Designing an antibody against Mb1300c

This site on Mb1300c, a protein from Mycobacterium bovis, asks a binder to handle charged and greasy surfaces at once. A loop carries an aspartate beside an arginine, while helix and strand residues offer hydrophobic side chains, exposed backbone and further charges. Every structure and binding effect described here was predicted by computation, and none was measured.

The target sequence: ADVYGAIAYSGNGSWGRSWDYPTRAAAEATAVKSCGYSDCKVLTSFTACGAVAANDRAYQGGVGPTLAAAMKDALTKLGGGYIDTWACN

The starting antibody Fv: VH: QVQLVQSGAEVKKPGASVKVSCKAFGYTFTGYYIHWVRQAPGQGLEWVGWINPNLGSPKYAQKFQGRVTMTRDTSISTAYMELSRLRSDDTAVYYCARQRWESINRYLDVWGQGTMVTVSS VL: DIQMTQSPSSVSASVGDRVTIACRASQDILGELNWYQQRPGKAPQLLIYAADNLQSGVPSRFSGSGSGTDFTLTINSLQPEDFATYYCQQYIMPPFTFGGGTKLEIK

In silico complex, binder last:
Amino acid sequence: ADVYGAIAYSGNGSWGRSWDYPTRAAAEATAVKSCGYSDCKVLTSFTACGAVAANDRAYQGGVGPTLAAAMKDALTKLGGGYIDTWACN
Amino acid sequence: QVQLVQSGAEVKKPGASVKVSCKAFGYTFTGYYIHWVRQAPGQGLEWVGWINPNLGSPKYAQKFQGRVTMTRDTSISTAYMELSRLRSDDTAVYYCARQRWESINRYLDVWGQGTMVTVSS
Amino acid sequence: DIQMTQSPSSVSASVGDRVTIACRASQDILGELNWYQQRPGKAPQLLIYAADNLQSGVPSRFSGSGSGTDFTLTINSLQPEDFATYYCQQYIMPPFTFGGGTKLEIK
């Protein structure tokens, strides 16, 4: 069966994660709730793996069929940085 | 010439604190993360944490969370690491090292000379 | 935390030998791996970044390879000045952990 996960971030760098949820909406809502701030927004929503890359200015989400793919996607979109969080179903 | 110069050796008793300084020369201090890495006698390298000199926002290895504080003073291009509640297994050489923060390649290209901290009764 | 495992922990070799040092990550780190050389009593120095890129000034006898979880450092024609301890370090995510080191002794 398909499962969903998500990672949400605040501009202040706080974050929440979810994985192995039955719907995308539930995964996203859980990640936002866990993030814990009014400005939390979903940066990645995934069926296999998601990752968030960070630098001192920005955060970028990525997705992929493996953790490696998700990390590469996030780092490429950010243009560098390091991996701050990740989750896989 | 680019260099990082650290404060001198310290001898401390268990339970005390130590504050090591790392002064930058020859480059724009705020353009680089400062990492702290330690090495116990005869042992390998252990990452302690880093600080972004612009924001003053440190990140620590979980092992040191609650005992380490990293700060900086940009007016004198100096980073600091303070380790509290010292115990004998904190005896090590403590290095600072820089990493350019706007680079896709993240390596420690310049290291300080190291500061020996000895914790003994 | 990503665990970095180096092998061997020490090696003895003769001038002119080829030496290979292995580093394994506990999870995929792409190619985000550095190699450092540390001579006795000195701070570490960067040798290789991004798994296979030589830092400026590093002799061409040093090379790095690998991706994912398995990486190697090779010295093709060992010289007396290569007596040192070598460390790998992942930099994909904090804490930016080091391997345990490989001490290279010249016979």

Numbering is sequential along each chain. Antibody residues are marked heavy or light, and unmarked residues belong to the target.

At the start, the heavy chain met Asp56 and Arg57 in the loop and Asp84 on a strand. The light chain covered helical Ala68, Met71 and Lys72 and strand residues Ile83 and Trp86, and both chains touched Tyr82. A script made each variant from the best design so far, called the reference.

The first variant combined heavy Tyr33Ser/light Met93Gly. The tyrosine, in CDR-H1, had packed against Asp56 and hydrogen-bonded to it, and the methionine, in CDR-L3, had rested on Ile83 and Trp86. Given these substitutions, the model expected diminished binding. Serine found no steady contact, glycine only grazed Tyr82 and Ile83, and light Leu30 lost Ala68 and Met71. Shrinking both side chains probably removed useful contact surface, though their shares could not be separated.

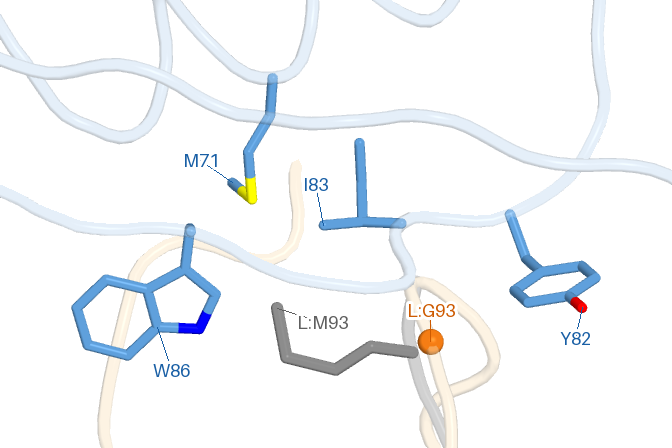
Light Met93Gly is shown near Met71, Tyr82, Ile83 and Trp86, with the old side chain gray, the new one orange and the target's residues blue. Only one of the repeated predictions is pictured each time, with dashes for its possible hydrogen bonds; some don't hold up in repeat predictions, and the text doesn't count them.

Light Ile92Val shortened a CDR-L3 residue that lay against Met71 and Ile83 and shared a backbone hydrogen bond with Ile83. The predicted interaction was essentially undisturbed, and the reference stayed. Valine lost the packing against Ile83 but kept Met71 and the backbone bond, which apparently sufficed here.

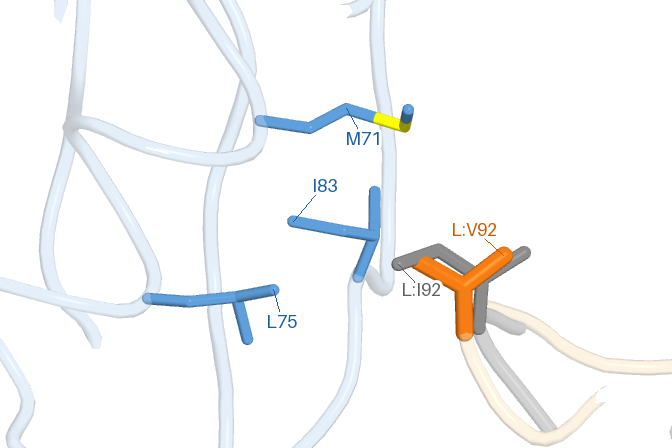
Light Ile92Val is shown with Met71, Leu75 and Ile83.

Heavy Lys59Phe replaced the CDR-H2 lysine that formed a salt bridge with Asp84. The modelled interaction lost a great deal of strength against the reference. The antibody could no longer be placed on the target with confidence, so its new contacts were unknown. Leaving Asp84 without a positive partner was a plausible cause.

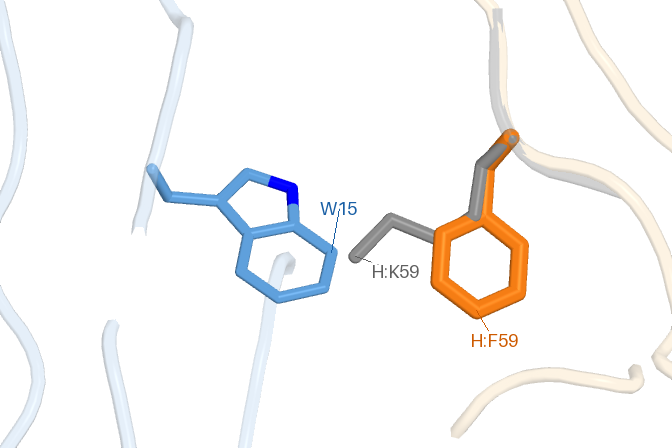
Heavy Lys59Phe is shown with the target's Trp15, with the old binder laid onto the new pose.

Heavy Trp101Arg/light Ile92Val paired the same valine with a change to the CDR-H3 tryptophan that lay across Asp56 and Arg57. The computed effect on binding was negative. Arginine made a salt bridge with Asp56, but heavy Asn52 lost its hold on that aspartate, and the like charge of heavy Glu102 came close to it. Since valine alone had been neutral, the arginine was the likelier cause: a new salt bridge may not repay the disruption around it.

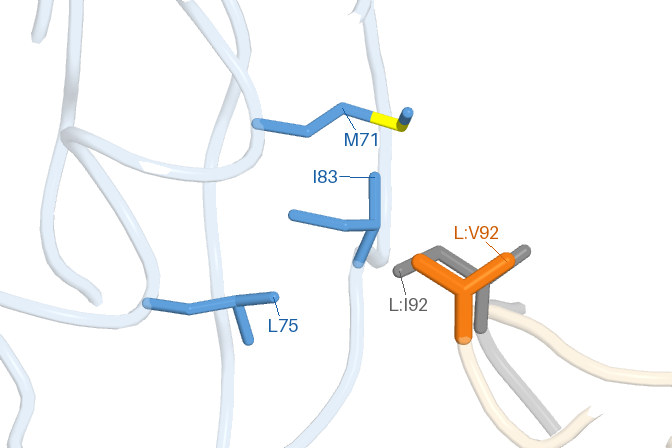
Light Ile92Val is shown beside Met71, Leu75 and Ile83.

Heavy Trp50Phe/light Asp28Ile changed a CDR-H2 ring touching Tyr82 and a CDR-L1 acid touching Ala68. Placed in the reference, the pair left predicted binding about where it was and was not kept. Both new residues retained the old partners, suggesting that a smaller ring could serve Tyr82 and that the Ala68 contact needed no charge.

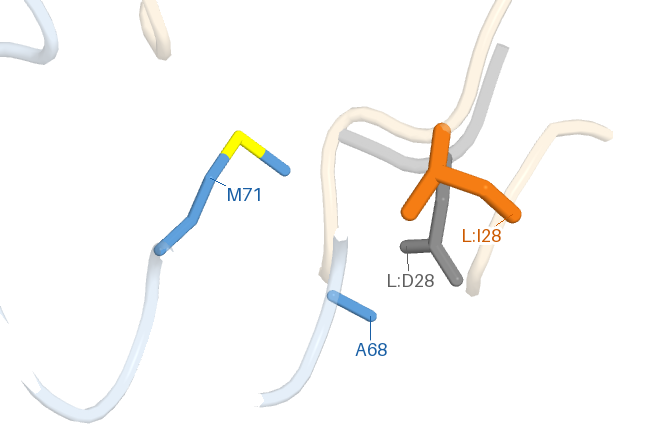
Light Asp28Ile is shown with Ala68 and Met71.

Heavy Leu55Lys altered a CDR-H2 leucine that only brushed Asp56. In terms of predicted binding, it made the antibody superior to the reference, and this variant took over that role. Lysine packed against Asp56 and hydrogen-bonded to its backbone. A long, flexible hydrogen-bond donor probably suited this polar loop better than leucine did, even without a salt bridge.

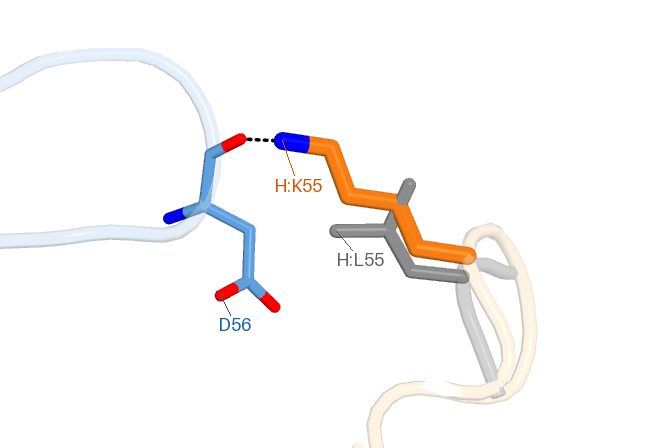
Heavy Leu55Lys is shown with Asp56.

Light Phe96Tyr added a hydroxyl to a CDR-L3 ring that rested against Tyr82. Given this substitution, the model expected greatly diminished binding. The tyrosine made only glancing contact with Gly81 and Tyr82. Although contacts formed elsewhere, heavy Tyr33 and heavy Lys55 lost their hydrogen bonds to Asp56, and heavy Lys59 lost its salt bridge. There may have been no room for the hydroxyl without rearranging the interface.

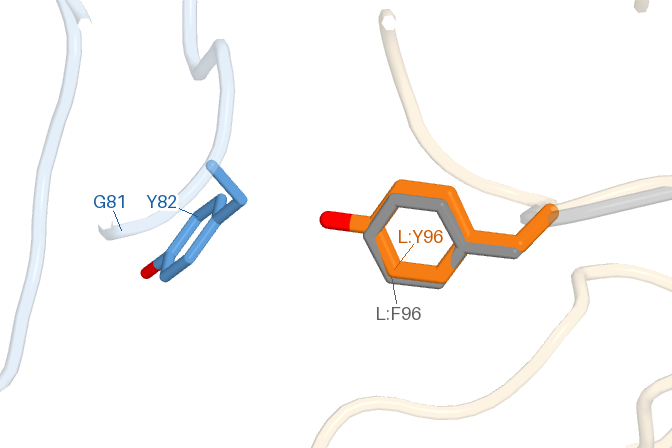
Light Phe96Tyr is shown with Gly81 and Tyr82, with the old binder laid onto the new pose.

Light Met93Tyr/Pro94Met changed CDR-L3 neighbors, the first touching Ile83 and Trp86 and the second Tyr82. Due to this pair, the predicted interaction was severely undermined. Tyrosine met Met71 and Ile83, and methionine still reached Tyr82, but the antibody shifted, losing the Asp84 salt bridge and the hydrogen bond from heavy Arg106 to Gly81. Added bulk or the loss of proline's rigidity may have reshaped the loop.

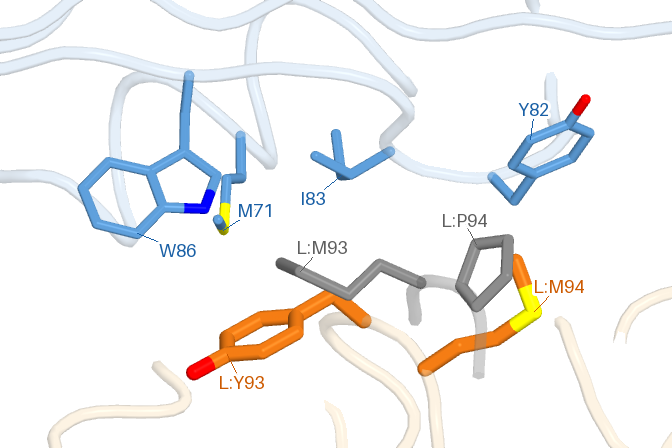
Light Met93Tyr/Pro94Met is shown with Met71, Tyr82, Ile83 and Trp86.

Heavy Ser103Glu/light Tyr91Val changed residues in CDR-H3 and CDR-L3 that had no steady contact with the target. The modelled interaction gained strength over the reference, and both substitutions were carried forward. Neither new residue made steady contact, and heavy Tyr33 lost its hydrogen bond to Asp56, so the contacts did not explain the gain.

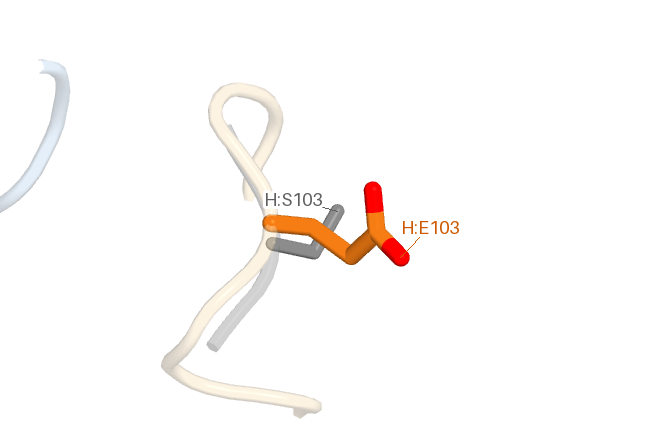
Heavy Ser103Glu is shown, with no target residue near enough to draw.

Light Ile92Val was then tried in this new reference, where the isoleucine reached Leu75 as well as Met71 and Ile83. The predicted effect on binding was negative. Valine kept the backbone bond to Ile83 but none of the packing, and light Met93 traded Trp86 for Met71. Isoleucine seemed to be doing more work here, which would explain why a previously tolerated substitution now had a cost.

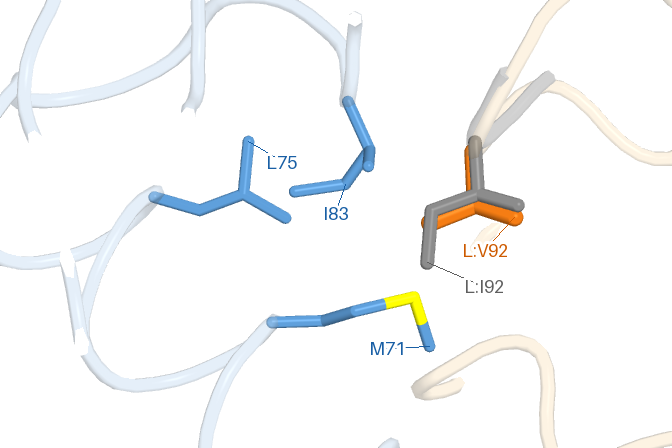
Light Ile92Val is shown near Met71, Leu75 and Ile83.

Light Asp28Tyr put an aromatic ring in place of the acid touching Ala68. It shifted computed binding very unfavorably. Tyrosine still touched Ala68, and the heavy chain even regained contacts with Asp56, so the contacts gave no explanation. Isoleucine had been tolerated here in an earlier pair, hinting that the ring's bulk mattered more than the lost charge.

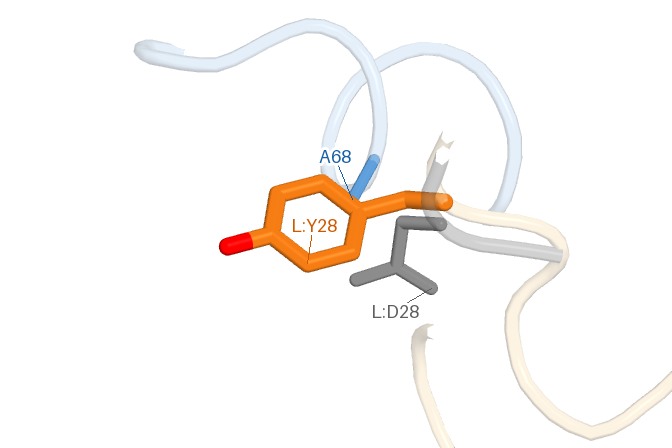
Light Asp28Tyr is shown with Ala68.

Heavy Gly31Asp/Ile104Val changed a CDR-H1 glycine without steady contact and a CDR-H3 isoleucine that skimmed Gly79 and Gly80. In predicted binding, the variant was on par with the reference, which stayed. Aspartate found no partner and valine just reached Gly79, consistent with both positions being peripheral.

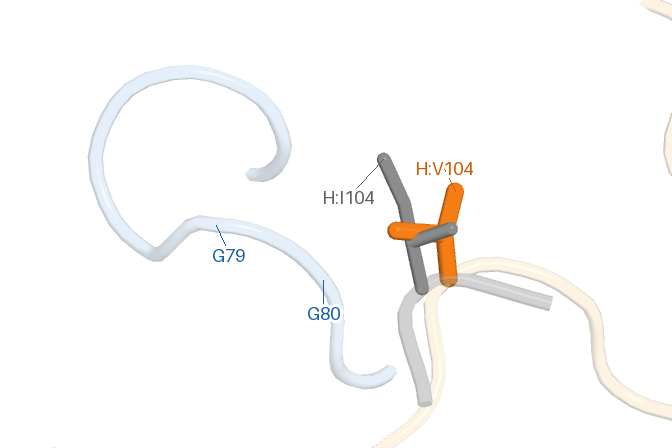
Heavy Ile104Val is shown with Gly79 and Gly80.

Light Glu32Gln/Gln55His altered residues in CDR-L1 and CDR-L2, neither in steady contact with the target. Given the pair, the model expected slightly improved binding, and this became the reference. Glutamine grazed Leu75, histidine made no lasting contact, and heavy Tyr33 regained its hydrogen bond to Asp56. Removing a charge near hydrophobic Leu75 may have helped, but neither substitution was tested alone.

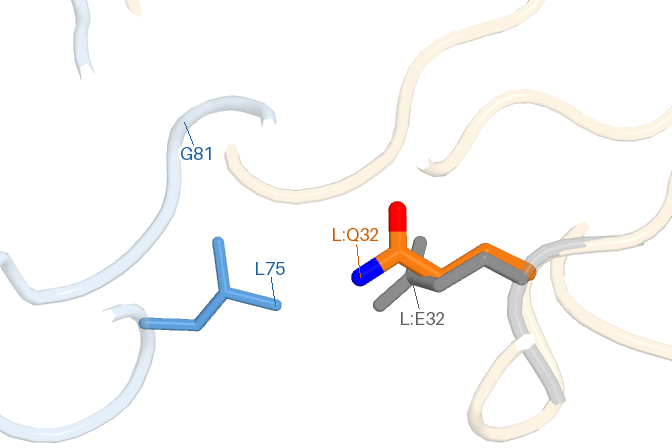
Light Glu32Gln is shown with Leu75 and Gly81.

Heavy Glu102Leu/light Ile92Val replaced the CDR-H3 glutamate salt-bridged to Arg57 and the isoleucine lying on Met71 and Ile83. The predicted interaction was largely undisturbed, and the pair was not kept. Leucine hardly reached Arg57, and valine held only its backbone bond, while light Met93 picked up Met71. The Arg57 salt bridge appeared dispensable, although opposing effects could have cancelled.

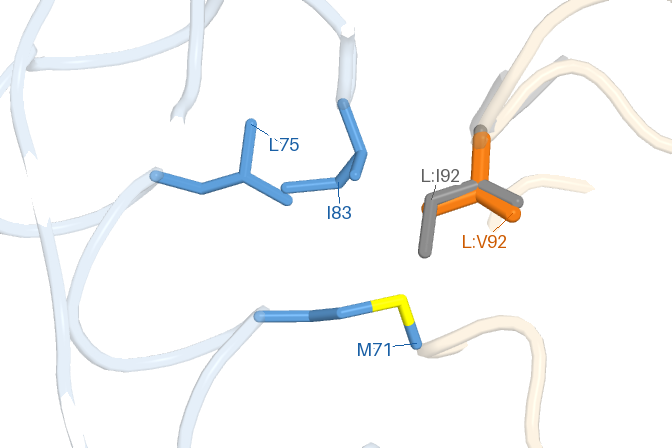
Light Ile92Val is shown alongside Met71, Leu75 and Ile83.

Heavy Arg106Ile/light Pro94Ile changed residues that both touched Tyr82, with the CDR-H3 arginine also hydrogen-bonding to the Gly81 backbone. The modelled interaction kept roughly the strength of the reference without replacing it. Heavy Ile106 retained Tyr82 but not the hydrogen bond, light Ile94 had no steady contact, and the Arg57 salt bridge disappeared. A new hydrogen bond from heavy Lys59 to Tyr82 may have compensated. This tolerance also suggested that losing proline was not enough to explain the earlier light Met93Tyr/Pro94Met result.

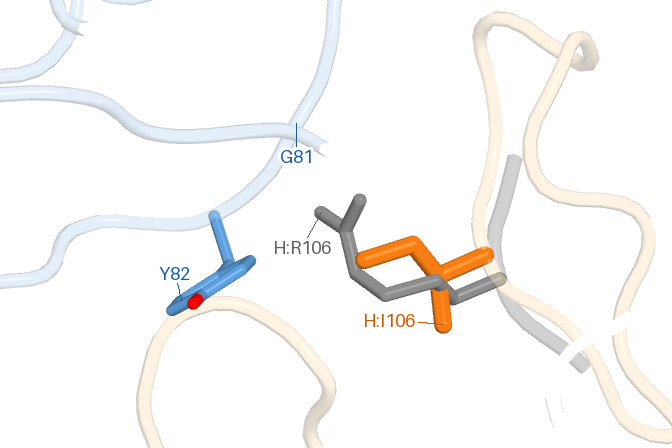
Heavy Arg106Ile is shown with Gly81 and Tyr82.

Heavy Lys59Phe came up again, with the lysine now leaning on Tyr82 as well as pairing with Asp84. The computed effect on binding was negative. Phenylalanine made no steady contact, and light Ile92 lost Met71. As before, a neutral ring probably could not stand in for the positive charge facing Asp84.

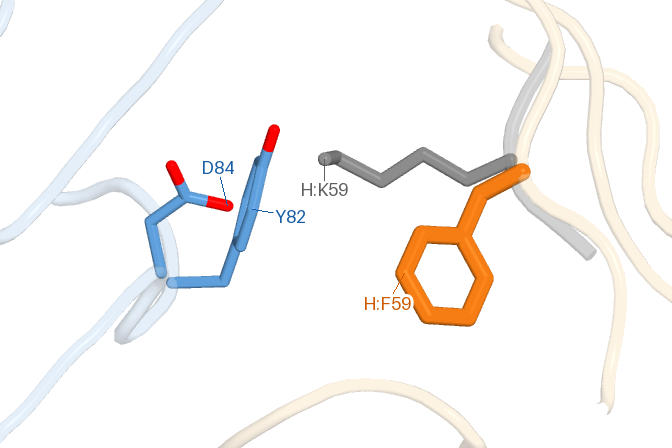
Heavy Lys59Phe is shown with Tyr82 and Asp84.

Heavy Tyr33Arg/light Leu30Asp replaced the tyrosine hydrogen-bonded to Asp56 and the CDR-L1 leucine covering Ala68, Met71 and Lys72. Placed in the reference, they shifted predicted binding sharply for the worse. Arginine formed a salt bridge with Asp56, but heavy Glu102 lost its own with Arg57 and approached the like-charged Asp56. The new aspartate only brushed Lys72 and Leu75. Putting a charge against a largely hydrophobic patch was a likely cost, though the rearranged loop contacts may have contributed.

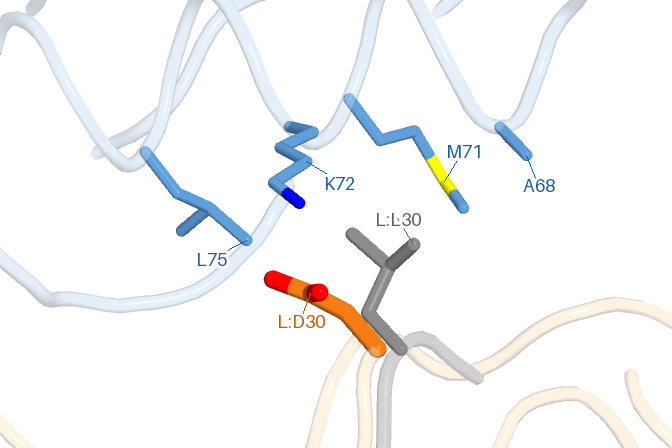
Light Leu30Asp is shown with Ala68, Met71, Lys72 and Leu75.

The best design overall carried heavy Leu55Lys/Ser103Glu and light Glu32Gln/Gln55His/Tyr91Val. It was predicted to bind far better than the starting antibody, with a confidently modelled interface.

Its sequence: VH: QVQLVQSGAEVKKPGASVKVSCKAFGYTFTGYYIHWVRQAPGQGLEWVGWINPNKGSPKYAQKFQGRVTMTRDTSISTAYMELSRLRSDDTAVYYCARQRWEEINRYLDVWGQGTMVTVSS VL: DIQMTQSPSSVSASVGDRVTIACRASQDILGQLNWYQQRPGKAPQLLIYAADNLHSGVPSRFSGSGSGTDFTLTINSLQPEDFATYYCQQVIMPPFTFGGGTKLEIK

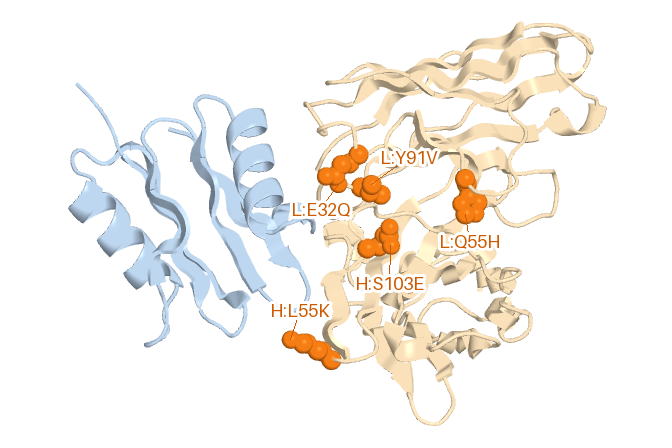
The whole final complex is shown with the target pale blue, the binder pale orange and the side chains that differ from the start as orange spheres.

At Asp56, the predictions favored hydrogen-bond donors, namely heavy Tyr33, heavy Asn52 and heavy Lys55, with heavy Trp101 packed alongside. That lysine was the only gain traced to a single substitution, since the others came in pairs at positions with little or no target contact. Variants with arginine at heavy 33 or heavy 101 fared worse despite new salt bridges, although each carried another substitution. Opposite Asp84, the predictions favored keeping the positive charge of heavy Lys59, whereas the bridge to Arg57 and the hydrogen bond to Gly81 looked negotiable.

On the hydrophobic side, they favored light Leu30 against the helix, light Ile92 with its backbone bond to Ile83, and flexible light Met93 over Ile83 and Trp86. Tyr82 was well served by an aromatic ring at heavy 50 and phenylalanine at light 96. The clearest things to avoid were tyrosine at light 28 or light 96 and phenylalanine at heavy 59. Paired substitutions also argued against an acid at light 30 and against glycine or tyrosine at light 93.